# Reading an antibody interface on TonB

The binder covers a surface of strands, neighbouring loops and helix side chains on the energy transducer TonB from Gluconobacter japonicus. It is an antibody Fv with a heavy and a light chain, and residues are numbered sequentially along each chain shown.

Target: MACVCLMQVLGGFWYFHHQNDSRANRRASINWALTPAMKYPKNLLLRQVQDRVSLTCQVDPTGYAHGCHITDGRYMEFNQTALVFVEHAIFNPALQNGHPVKDDHYTLHINFRVK

Starting design: VH: EVQLVESGGGLVQPGGSLRLSCAASGFTLSDSQMNWVRQAPGKGLEWVGEIRHDDPEVTTHYAESVKGRFTISRDDSKNSLYLQMNSLKTEDTAVYYCARVEFAVSKRGSNSLYLDPWGQGTTVTVSS VL: DIVMTQTPLSLSVTPGQPASISCKSSQSLLSNGRNNFLNWVLQKPGQSPQRLIYEASNRFSGVPDRFSGSGSGTDFTLKISRVEAEDVGVYYCMQLLKLLTFGQGTKLEIK

This is the structural model for those sequences.
């Protein structure tokens, strides 16, 4: 489908067929296509260690995370890797009535898996 | 431990309504992106819709075949996901599954998205 | 939407012989030049779908070594080196890079 991109700078509005309407409300989400991959910490991979890391952040209206902190995680190396990842992640920002707004409570759970 | 259990399926006439439930245990459902997937008898898997984050009105998406008739919601106090199905048609006859989106980092150091777990399904039959 | 096309749609295999299933996507599933957002699931007879392969080539825990996934971009393959009776079922490729979509499924049967 050809995207008819209405580049209306004032109001911060972007129109795509995947957006439901110009007054959409949504929470922030990671743009997986644009977000850099993270690496498995080498020492933990060699030891075959797995964990699930949980963190929370604020996501600003431009699509970047701030104020991130770990809420659950057993290994410092995984926790640090998760924080670096989310701080470099590219988000689709939250919308209120179609306008980008801050999301004050974004939660992410990351599984570090050997298998 | 981590489980999803669907319920609420049954027999309903065309034009009727039904609400399916998906109860989560072993994780907090509101922290996860969730999907409903269905399978008509003898057919393949078909995506029904998704819900992301805590605000279902903002973050729900639906397959064109169900848009306007089906609504996904959740109740955080019950750790449960719902599929409200209205104006049911015979082609809605299927087994309905819920599934959680998981994010993982593989041993190759790459980002991965997949569905885990899947529920066991609940059967909806729409017939005259 | 990303259309996922599987071939063949049905496969009948003598036990101990290899099997190969192709999945093609209408758009690239490759992100960052490295990450292929392609999964394989298996639905055994009378069961719900179960996870098999993630990120094109990584087996989930409990998946036997005879299963392997490969491919990148738009072309992906699932191989079973030596088919066993317990491998019967329907195999689906699927993607979550965008709105979830599935291939049509490939039914694997034992001759």
């Amino acid at each position: 489908m050809a995207c008819v991109c209405l580049m209306q700078v004032l109001g911060g509005f972007w129109y795509f067929h995947h957006q439901n309407d110009s007054r959409a409300n949504r929470r922030a989400s990671i743009n997986w296509a644009l977000t850099p991959a993270m690496k498995y910490p080498k020492n933990l991979l060699l030891r075959q260690v797995q964990d699930r890391v949980s963190l929370t952040c604020q996501v600003d209206p431009t699509g970047y995370a701030h104020g991130c902190h770990i809420t659950d995680g057993r290994y410092m190396e995984f926790n640090q890797t998760a924080l670096v990842f989310v701080e470099h992640a590219i988000f689709n920002p939250a919308l209120q009535n179609g306008h980008p707004v801050k999301d004050d409570h974004y939660t992410l759970h990351i599984n570090f898996r050997v298998k | 431990e981590v489980q999803l259990v669907e319920s609420g399926g049954g027999l309903v006439q065309p034009g009727g309504s039904l609400r399916l439930s998906c109860a989560a245990s072993g994780f907090t459902l509101s922290d996860s992106q969730m999907n409903w997937v269905r399978q008509a008898p003898g057919k393949g898997l078909e995506w029904v819709g998704e819900i992301r984050h805590d605000d279902p009105e903002v973050t729900t998406h639906y397959a064109e075949s169900v848009k306007g008739r089906f609504t996904i919601s959740r109740d955080d106090s019950k750790n449960s996901l719902y599929l409200q199905m209205n104006s049911l048609k015979t082609e809605d006859t299927a087994v309905y599954y819920c599934a959680r989106v998981e994010f993982a980092v593989s041993k190759r150091g790459s980002n991965s998205l997949y569905l885990d777990p899947w529920g066991q399904g609940t059967t909806v039959t729409v017939s005259s | 939407d990303i259309v996922m096309t599987q071939t063949p749609l049905s496969l009948s295999v003598t036990p101990g012989q290899p099997a190969s299933i192709s999945c093609k996507s209408s758009q690239s599933l490759l992100s960052n030049g490295r990450n292929n957002f392609l999964n394989w699931v298996l639905q055994k007879p009378g069961q719900s779908p179960q996870r098999l392969i993630y990120e094109a080539s990584n087996r989930f825990s409990g998946v036997p070594d005879r299963f392997s996934g490969s491919g990148s971009g738009t072309d992906f393959t699932l191989k079973i080196s030596r088919v066993e009776a317990e491998d019967v079922g329907v195999y689906y490729c699927m993607q979550l890079l965008k709105l979830l979509t599935f291939g049509q499924g490939t039914k694997l049967e034992i001759k």

All structures and outcomes here are computed, and none has been checked by experiment. Each round is compared with the working design, the best variant up to that point.

## Round 1: heavy V58W and E102W

Heavy Val58 rests against target Asn25 and Arg26, while heavy Glu102 forms a salt bridge with target Arg52 and a hydrogen bond with target Asn111. What happens when both become tryptophan?

Result: The variant is predicted to bind worse, and the starting design stays. The model cannot place it reliably. Losing the salt bridge is a plausible cost, though either substitution could be responsible.

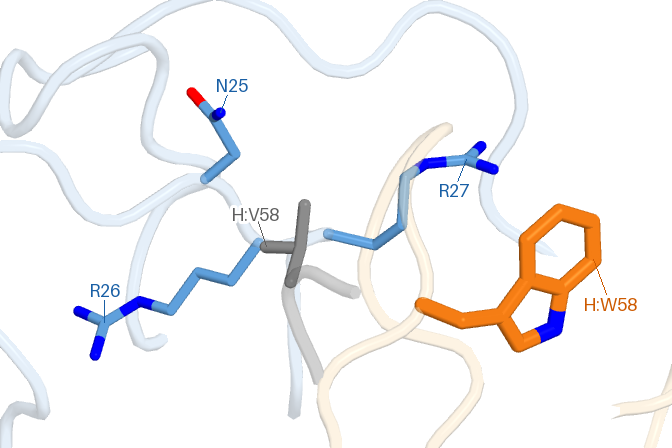
Heavy V58W is overlaid on the earlier design's pose near target Asn25, Arg26 and Arg27, with the old side chain gray, the new one orange and target residues blue. Each close-up shows one of several predicted models, with close polar atoms joined by dashes; the description keeps to bonds found in a majority of the models.

## Round 2: heavy T59D, G109I and Y114N

Heavy Thr59 lies against target Arg26 and Arg27. Heavy Gly109 grazes the target loop from Ala37 to Tyr40, and heavy Tyr114 just reaches target Arg113. How do aspartate, isoleucine and asparagine fare in their places?

Result: Predicted binding is far worse, so none is kept. No dependable pose emerges. Replacing a flexible glycine or a large aromatic ring may distort CDR-H3, but the effects cannot be separated.

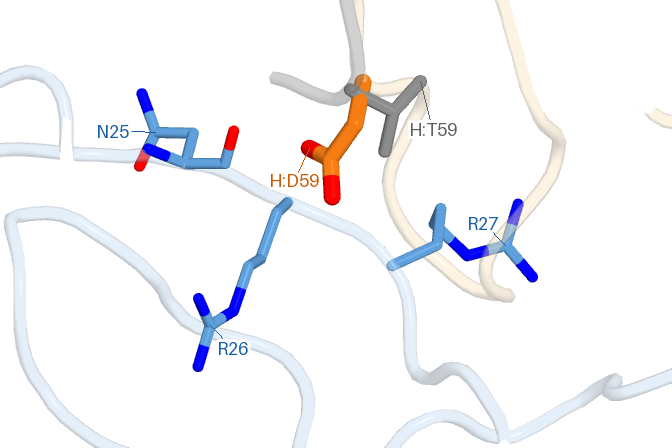
Heavy T59D is overlaid on the earlier design's pose beside target Asn25, Arg26 and Arg27.

## Round 3: heavy N111V

Heavy Asn111 hydrogen-bonds to the target backbone at Pro36 and Met38 and touches target Ala37. Can valine stand in?

Result: The substitution is predicted to be harmful and is dropped. The complex becomes uncertain, probably because valine's nonpolar side chain cannot make the hydrogen bonds that an amide offers to exposed backbone.

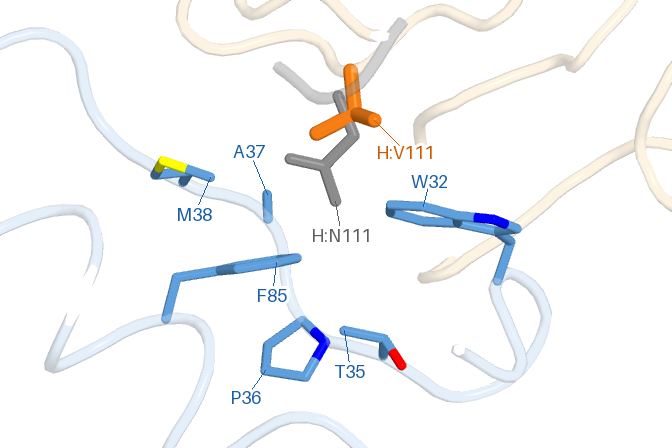
Heavy N111V is shown with target residues including Pro36, Ala37 and Met38.

## Round 4: light F37Y and F60A

Light Phe37 in CDR-L1 sits against target Trp32, and light Phe60 in CDR-L2 skims target Arg113 and Lys115. What follows from adding a hydroxyl to the first ring and removing the second?

Result: This variant is predicted to bind better and becomes the working design. Light Tyr37 still meets target Trp32, while light Ala60 has no persistent partner. Contacts lapse between heavy Val58 and target Asn25, heavy Thr59 and target Arg26, and heavy Ala104 and target Arg113. These changes do not explain the gain.

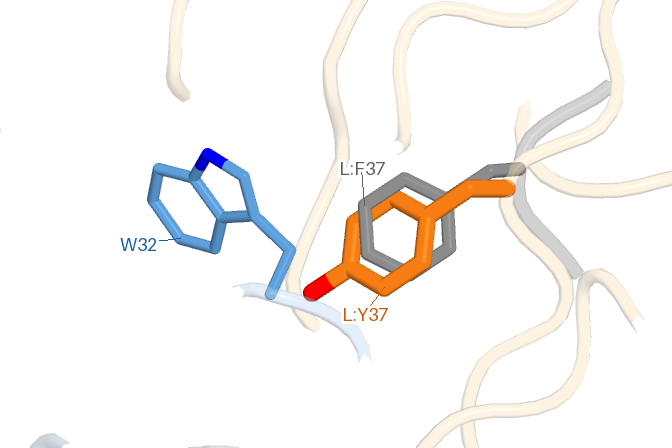
Light F37Y is shown beside target Trp32.

## Round 5: heavy A104G and light R34Y

Heavy Ala104 lightly brushes target Asn111 and Arg113, and light Arg34 puts a positive charge near target Lys39. Does removing the methyl group and that charge matter?

Result: The pair is predicted to be harmless but no help, and is not carried forward. Heavy Gly104 grazes target Asn111, and light Tyr34 finds no lasting contact. Heavy Thr59 regains target Arg26, and light Asn32 hydrogen-bonds to the backbone of target Thr35. The effects may be small or may cancel.

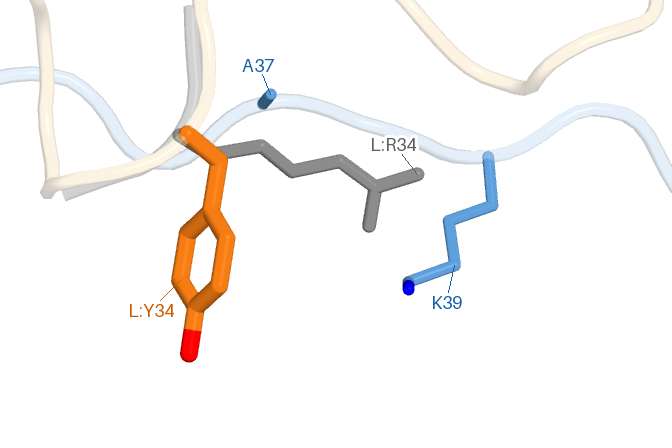
Light R34Y is shown with target Ala37 and Lys39.

## Round 6: heavy F103Y and light Y54K

Heavy Phe103 nestles among target Trp32, Met38, Phe85, Leu108 and Ile110, and its backbone hydrogen-bonds to target Asn111. Light Tyr54, in the framework, only skims target Lys115. How do tyrosine and lysine compare?

Result: By the model, the variant is far less likely to bind, and it is set aside without a reliable pose. A hydroxyl may be costly to bury in this hydrophobic pocket, and the new lysine may repel target Lys115.

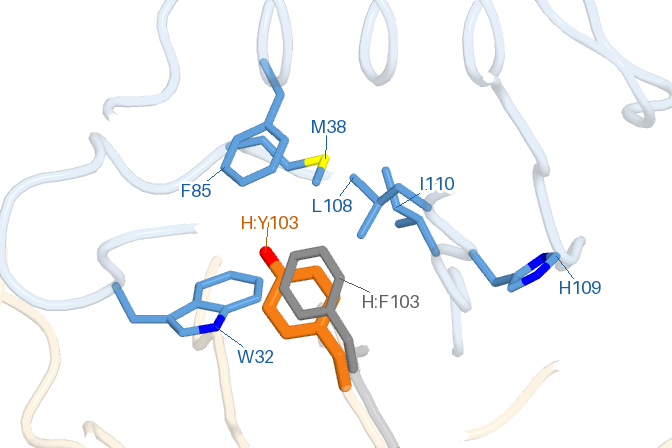
Heavy F103Y is shown among target residues including Trp32, Met38, Phe85 and Ile110.

## Round 7: heavy K107G

Heavy Lys107 leans on target Leu45 and Val114, and its backbone pairs with that of target Arg113. What does removing its side chain do?

Result: The design is predicted to bind far better, and K107G joins the working design. Heavy Gly107 makes backbone hydrogen bonds with target Val114 as well as Arg113. Heavy Asn111 settles against target Met38, and light Asn32 bonds to the backbone of target Thr35. Glycine probably lets CDR-H3 follow the target backbone more closely, while removing a charge from beside hydrophobic residues.

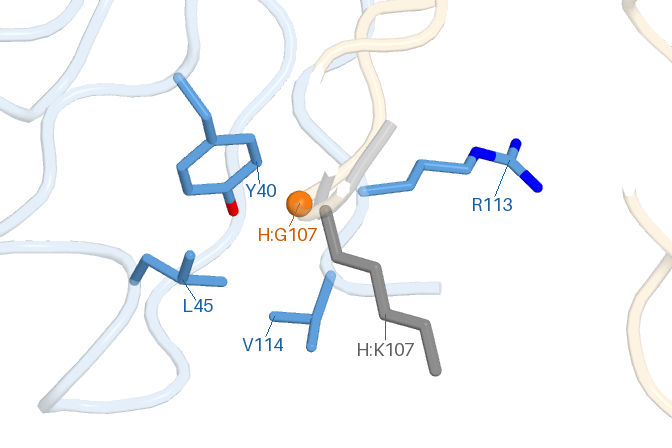
Heavy K107G is shown with target Tyr40, Leu45, Arg113 and Val114.

## Round 8: heavy V105S and S106R

Heavy Val105 fits against target Met38, Tyr40 and Phe112 and pairs with the target backbone at Asn111 and Arg113. Heavy Ser106 has glancing contact with target Tyr40 and Arg113 through Lys115. Do serine and arginine suit these positions?

Result: The pair is predicted to be very harmful and is discarded. The binder's placement is unresolved. Serine probably leaves valine's hydrophobic site poorly filled, and arginine may be unwelcome near the target's positive tail.

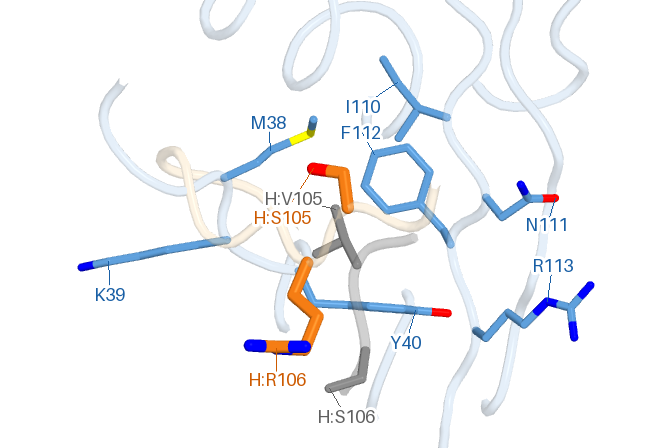
Heavy V105S and S106R are overlaid on the earlier design's pose near target Met38, Tyr40, Phe112 and Arg113.

## Round 9: heavy Y114R

Heavy Tyr114 in CDR-H3 has no consistent contact with the target in the working design. Does an arginine here make a difference?

Result: Binding is predicted to be far worse, so tyrosine stays. No trustworthy pose remains, and direct contacts do not explain the loss. The ring may support the shape of CDR-H3, which would also fit round 2.

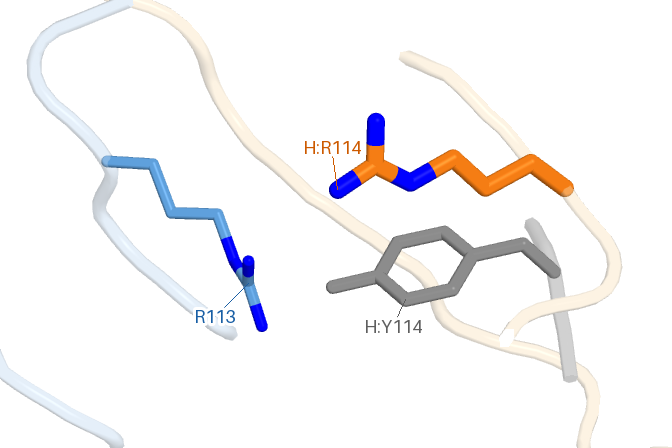
Heavy Y114R is shown with target Arg113.

## Round 10: heavy V105M and G107F

Heavy Val105 contacts target Met38, Tyr40 and Phe112, and both it and heavy Gly107 hydrogen-bond to the target backbone. What do larger hydrophobic side chains bring?

Result: The model makes this variant much less likely to bind, and the working design stands. With no settled pose to inspect, a reasonable inference is that bulk at either position obstructs the backbone pairing.

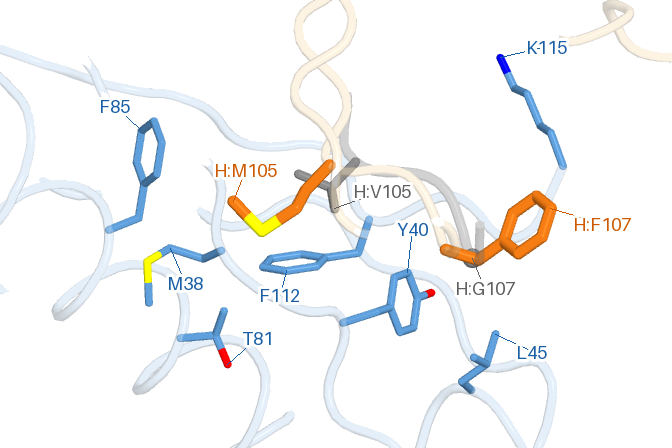
Heavy V105M and G107F are shown with target residues including Met38, Tyr40, Leu45 and Phe112.

## Round 11: heavy E57W, E102W and L113I

The backbone of heavy Glu57 hydrogen-bonds to target Arg27. Heavy Glu102 engages target Arg52 and Asn111, and heavy Leu113 touches target Trp32. How does the interface respond to tryptophans for the glutamates and isoleucine for the leucine?

Result: The combination is predicted to bind worse and is not kept. Heavy Trp57 lies on target Arg27, heavy Trp102 on target Asn111 and Arg113, and heavy Ile113 on target Trp32. Heavy Asp55 gains a salt bridge to target Arg27, but the bridge to target Arg52 disappears. Together with round 1, this suggests that the charge of heavy Glu102 matters, although E102W is never tested alone.

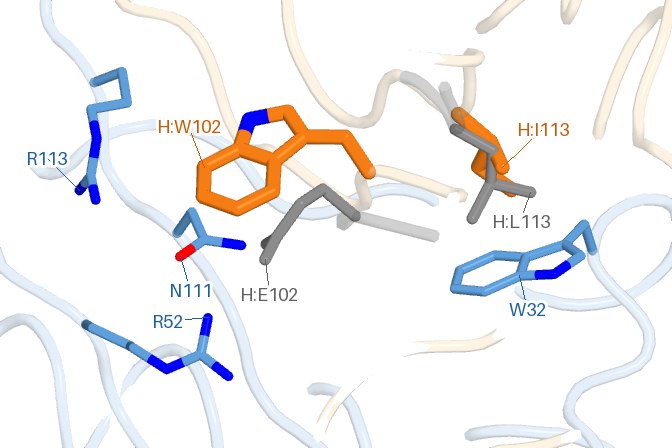
Heavy E102W and L113I are shown with target Trp32, Arg52, Asn111 and Arg113.

## Round 12: heavy T59E and light K98E

Heavy Thr59 in CDR-H2 contacts target Arg26 and Arg27, whereas light Lys98 in CDR-L3 has no regular target partner. What does glutamate do at both positions?

Result: The substitutions are predicted to be helpful, and both enter the working design. Heavy Glu59 keeps the arginine contacts and adds a hydrogen bond to the backbone of target Arg27. Light Glu98 stays unengaged, and the side gains of round 7 at target Met38 and Thr35 fade. Negative charge may suit this basic surface, though neither substitution is isolated, and aspartate at heavy position 59 does not rescue round 2.

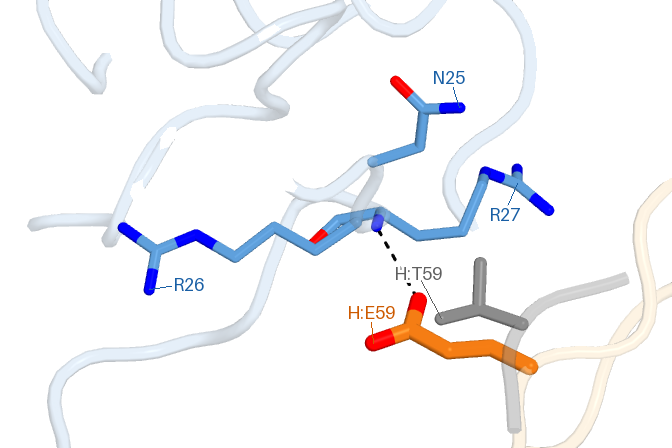
Heavy T59E is shown with target Asn25, Arg26 and Arg27.

## Round 13: heavy D31G, heavy R108Y and light Y54T

Heavy Asp31 in CDR-H1 rests on target His109. Heavy Arg108 just reaches target Val114, and light Tyr54 grazes target Lys115. How do glycine, tyrosine and threonine fare?

Result: The variant is more likely to bind, by the model, and becomes the working design. Heavy Tyr108 lies against target Leu45 and Val114, hydrogen-bonds to target Gln48 and pairs with the backbone of target Val114. The backbone of heavy Gly31 bonds to target His109, while light Thr54 makes no stable contact. Heavy His53 shifts from target Thr107 to target Arg27, Ala28 and Tyr106. Tyrosine's ring and hydroxyl seem well matched to a mixed hydrophobic and polar patch, but the gain belongs to the whole set.

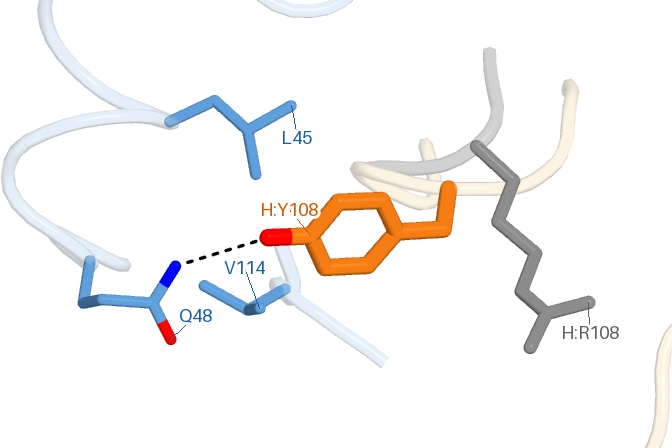
Heavy R108Y is shown with target Leu45, Gln48 and Val114.

## Round 14: heavy H53L, F103R and Y108K

Heavy His53 meets target Arg27, Ala28 and Tyr106. Heavy Phe103 occupies the pocket of target Trp32, Met38, Phe85 and Ile110, and heavy Tyr108 contacts target Leu45, Gln48 and Val114. What if leucine, arginine and lysine replace these rings?

Result: The variant is predicted to bind far worse and is rejected. Heavy Leu53 disengages, and heavy Lys108 only brushes target Val114. Heavy Arg103 keeps its backbone bond to target Asn111 but touches only Trp32 of the target pocket. Heavy Asn111 and Leu113 also lose packing. Putting charges against hydrophobic surfaces probably contributes, though each substitution's share is unknown.

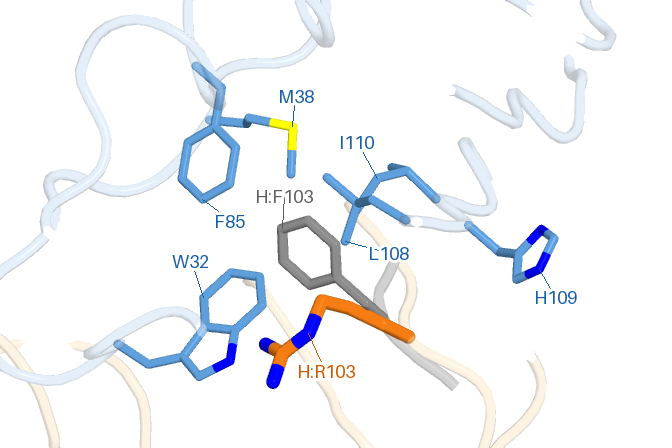
Heavy F103R is shown among target residues including Trp32, Met38, Phe85 and Ile110.

## The final design

The best design overall comes from round 13 and is predicted to bind far better than the start, with a confidently modelled interface. It carries heavy D31G, T59E, K107G and R108Y, and light F37Y, Y54T, F60A and K98E.

Final design: VH: EVQLVESGGGLVQPGGSLRLSCAASGFTLSGSQMNWVRQAPGKGLEWVGEIRHDDPEVETHYAESVKGRFTISRDDSKNSLYLQMNSLKTEDTAVYYCARVEFAVSGYGSNSLYLDPWGQGTTVTVSS VL: DIVMTQTPLSLSVTPGQPASISCKSSQSLLSNGRNNYLNWVLQKPGQSPQRLITEASNRASGVPDRFSGSGSGTDFTLKISRVEAEDVGVYYCMQLLELLTFGQGTKLEIK

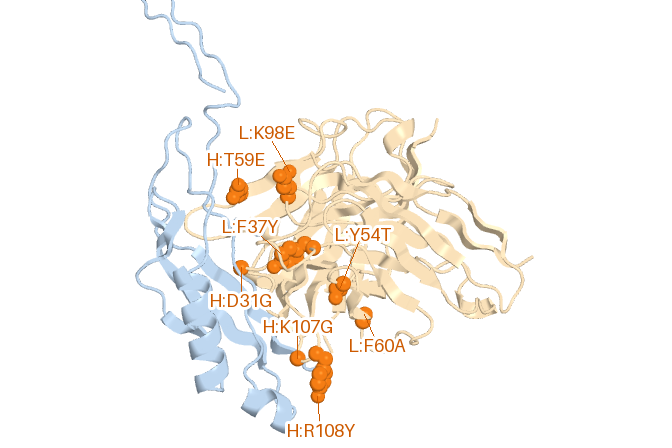
The whole final complex is shown with the target pale blue, the binder pale orange and side chains that differ from the start as orange spheres.

## What this target wants from a binder

The predictions favor a CDR-H3 that pairs with the target backbone from Asn111 to Val114. On the heavy chain, they favor phenylalanine at 103 and compact valine at 105 for the hydrophobic sites, glycine at 107 for close approach, and tyrosine at 108 beside target Leu45 and Gln48. Polar support comes from heavy Glu102 opposite target Arg52 and heavy Asn111 against the target's loop backbone. Heavy Tyr114 is preferred despite making little contact. The evidence is cleanest at heavy positions 107, 111 and 114, each tested alone.

Around this core, the favored design surrounds target Trp32 with heavy Leu113, light Tyr37 and light Leu97, and meets target Arg27 with heavy His53 and Glu59.

The predictions argue against a nonpolar replacement such as valine for heavy Asn111, and against giving up heavy Tyr114. Less directly, through combined substitutions, they disfavor added polarity at heavy 103 or 105, extra bulk at heavy 105 or 107, and loss of the acid at heavy 102.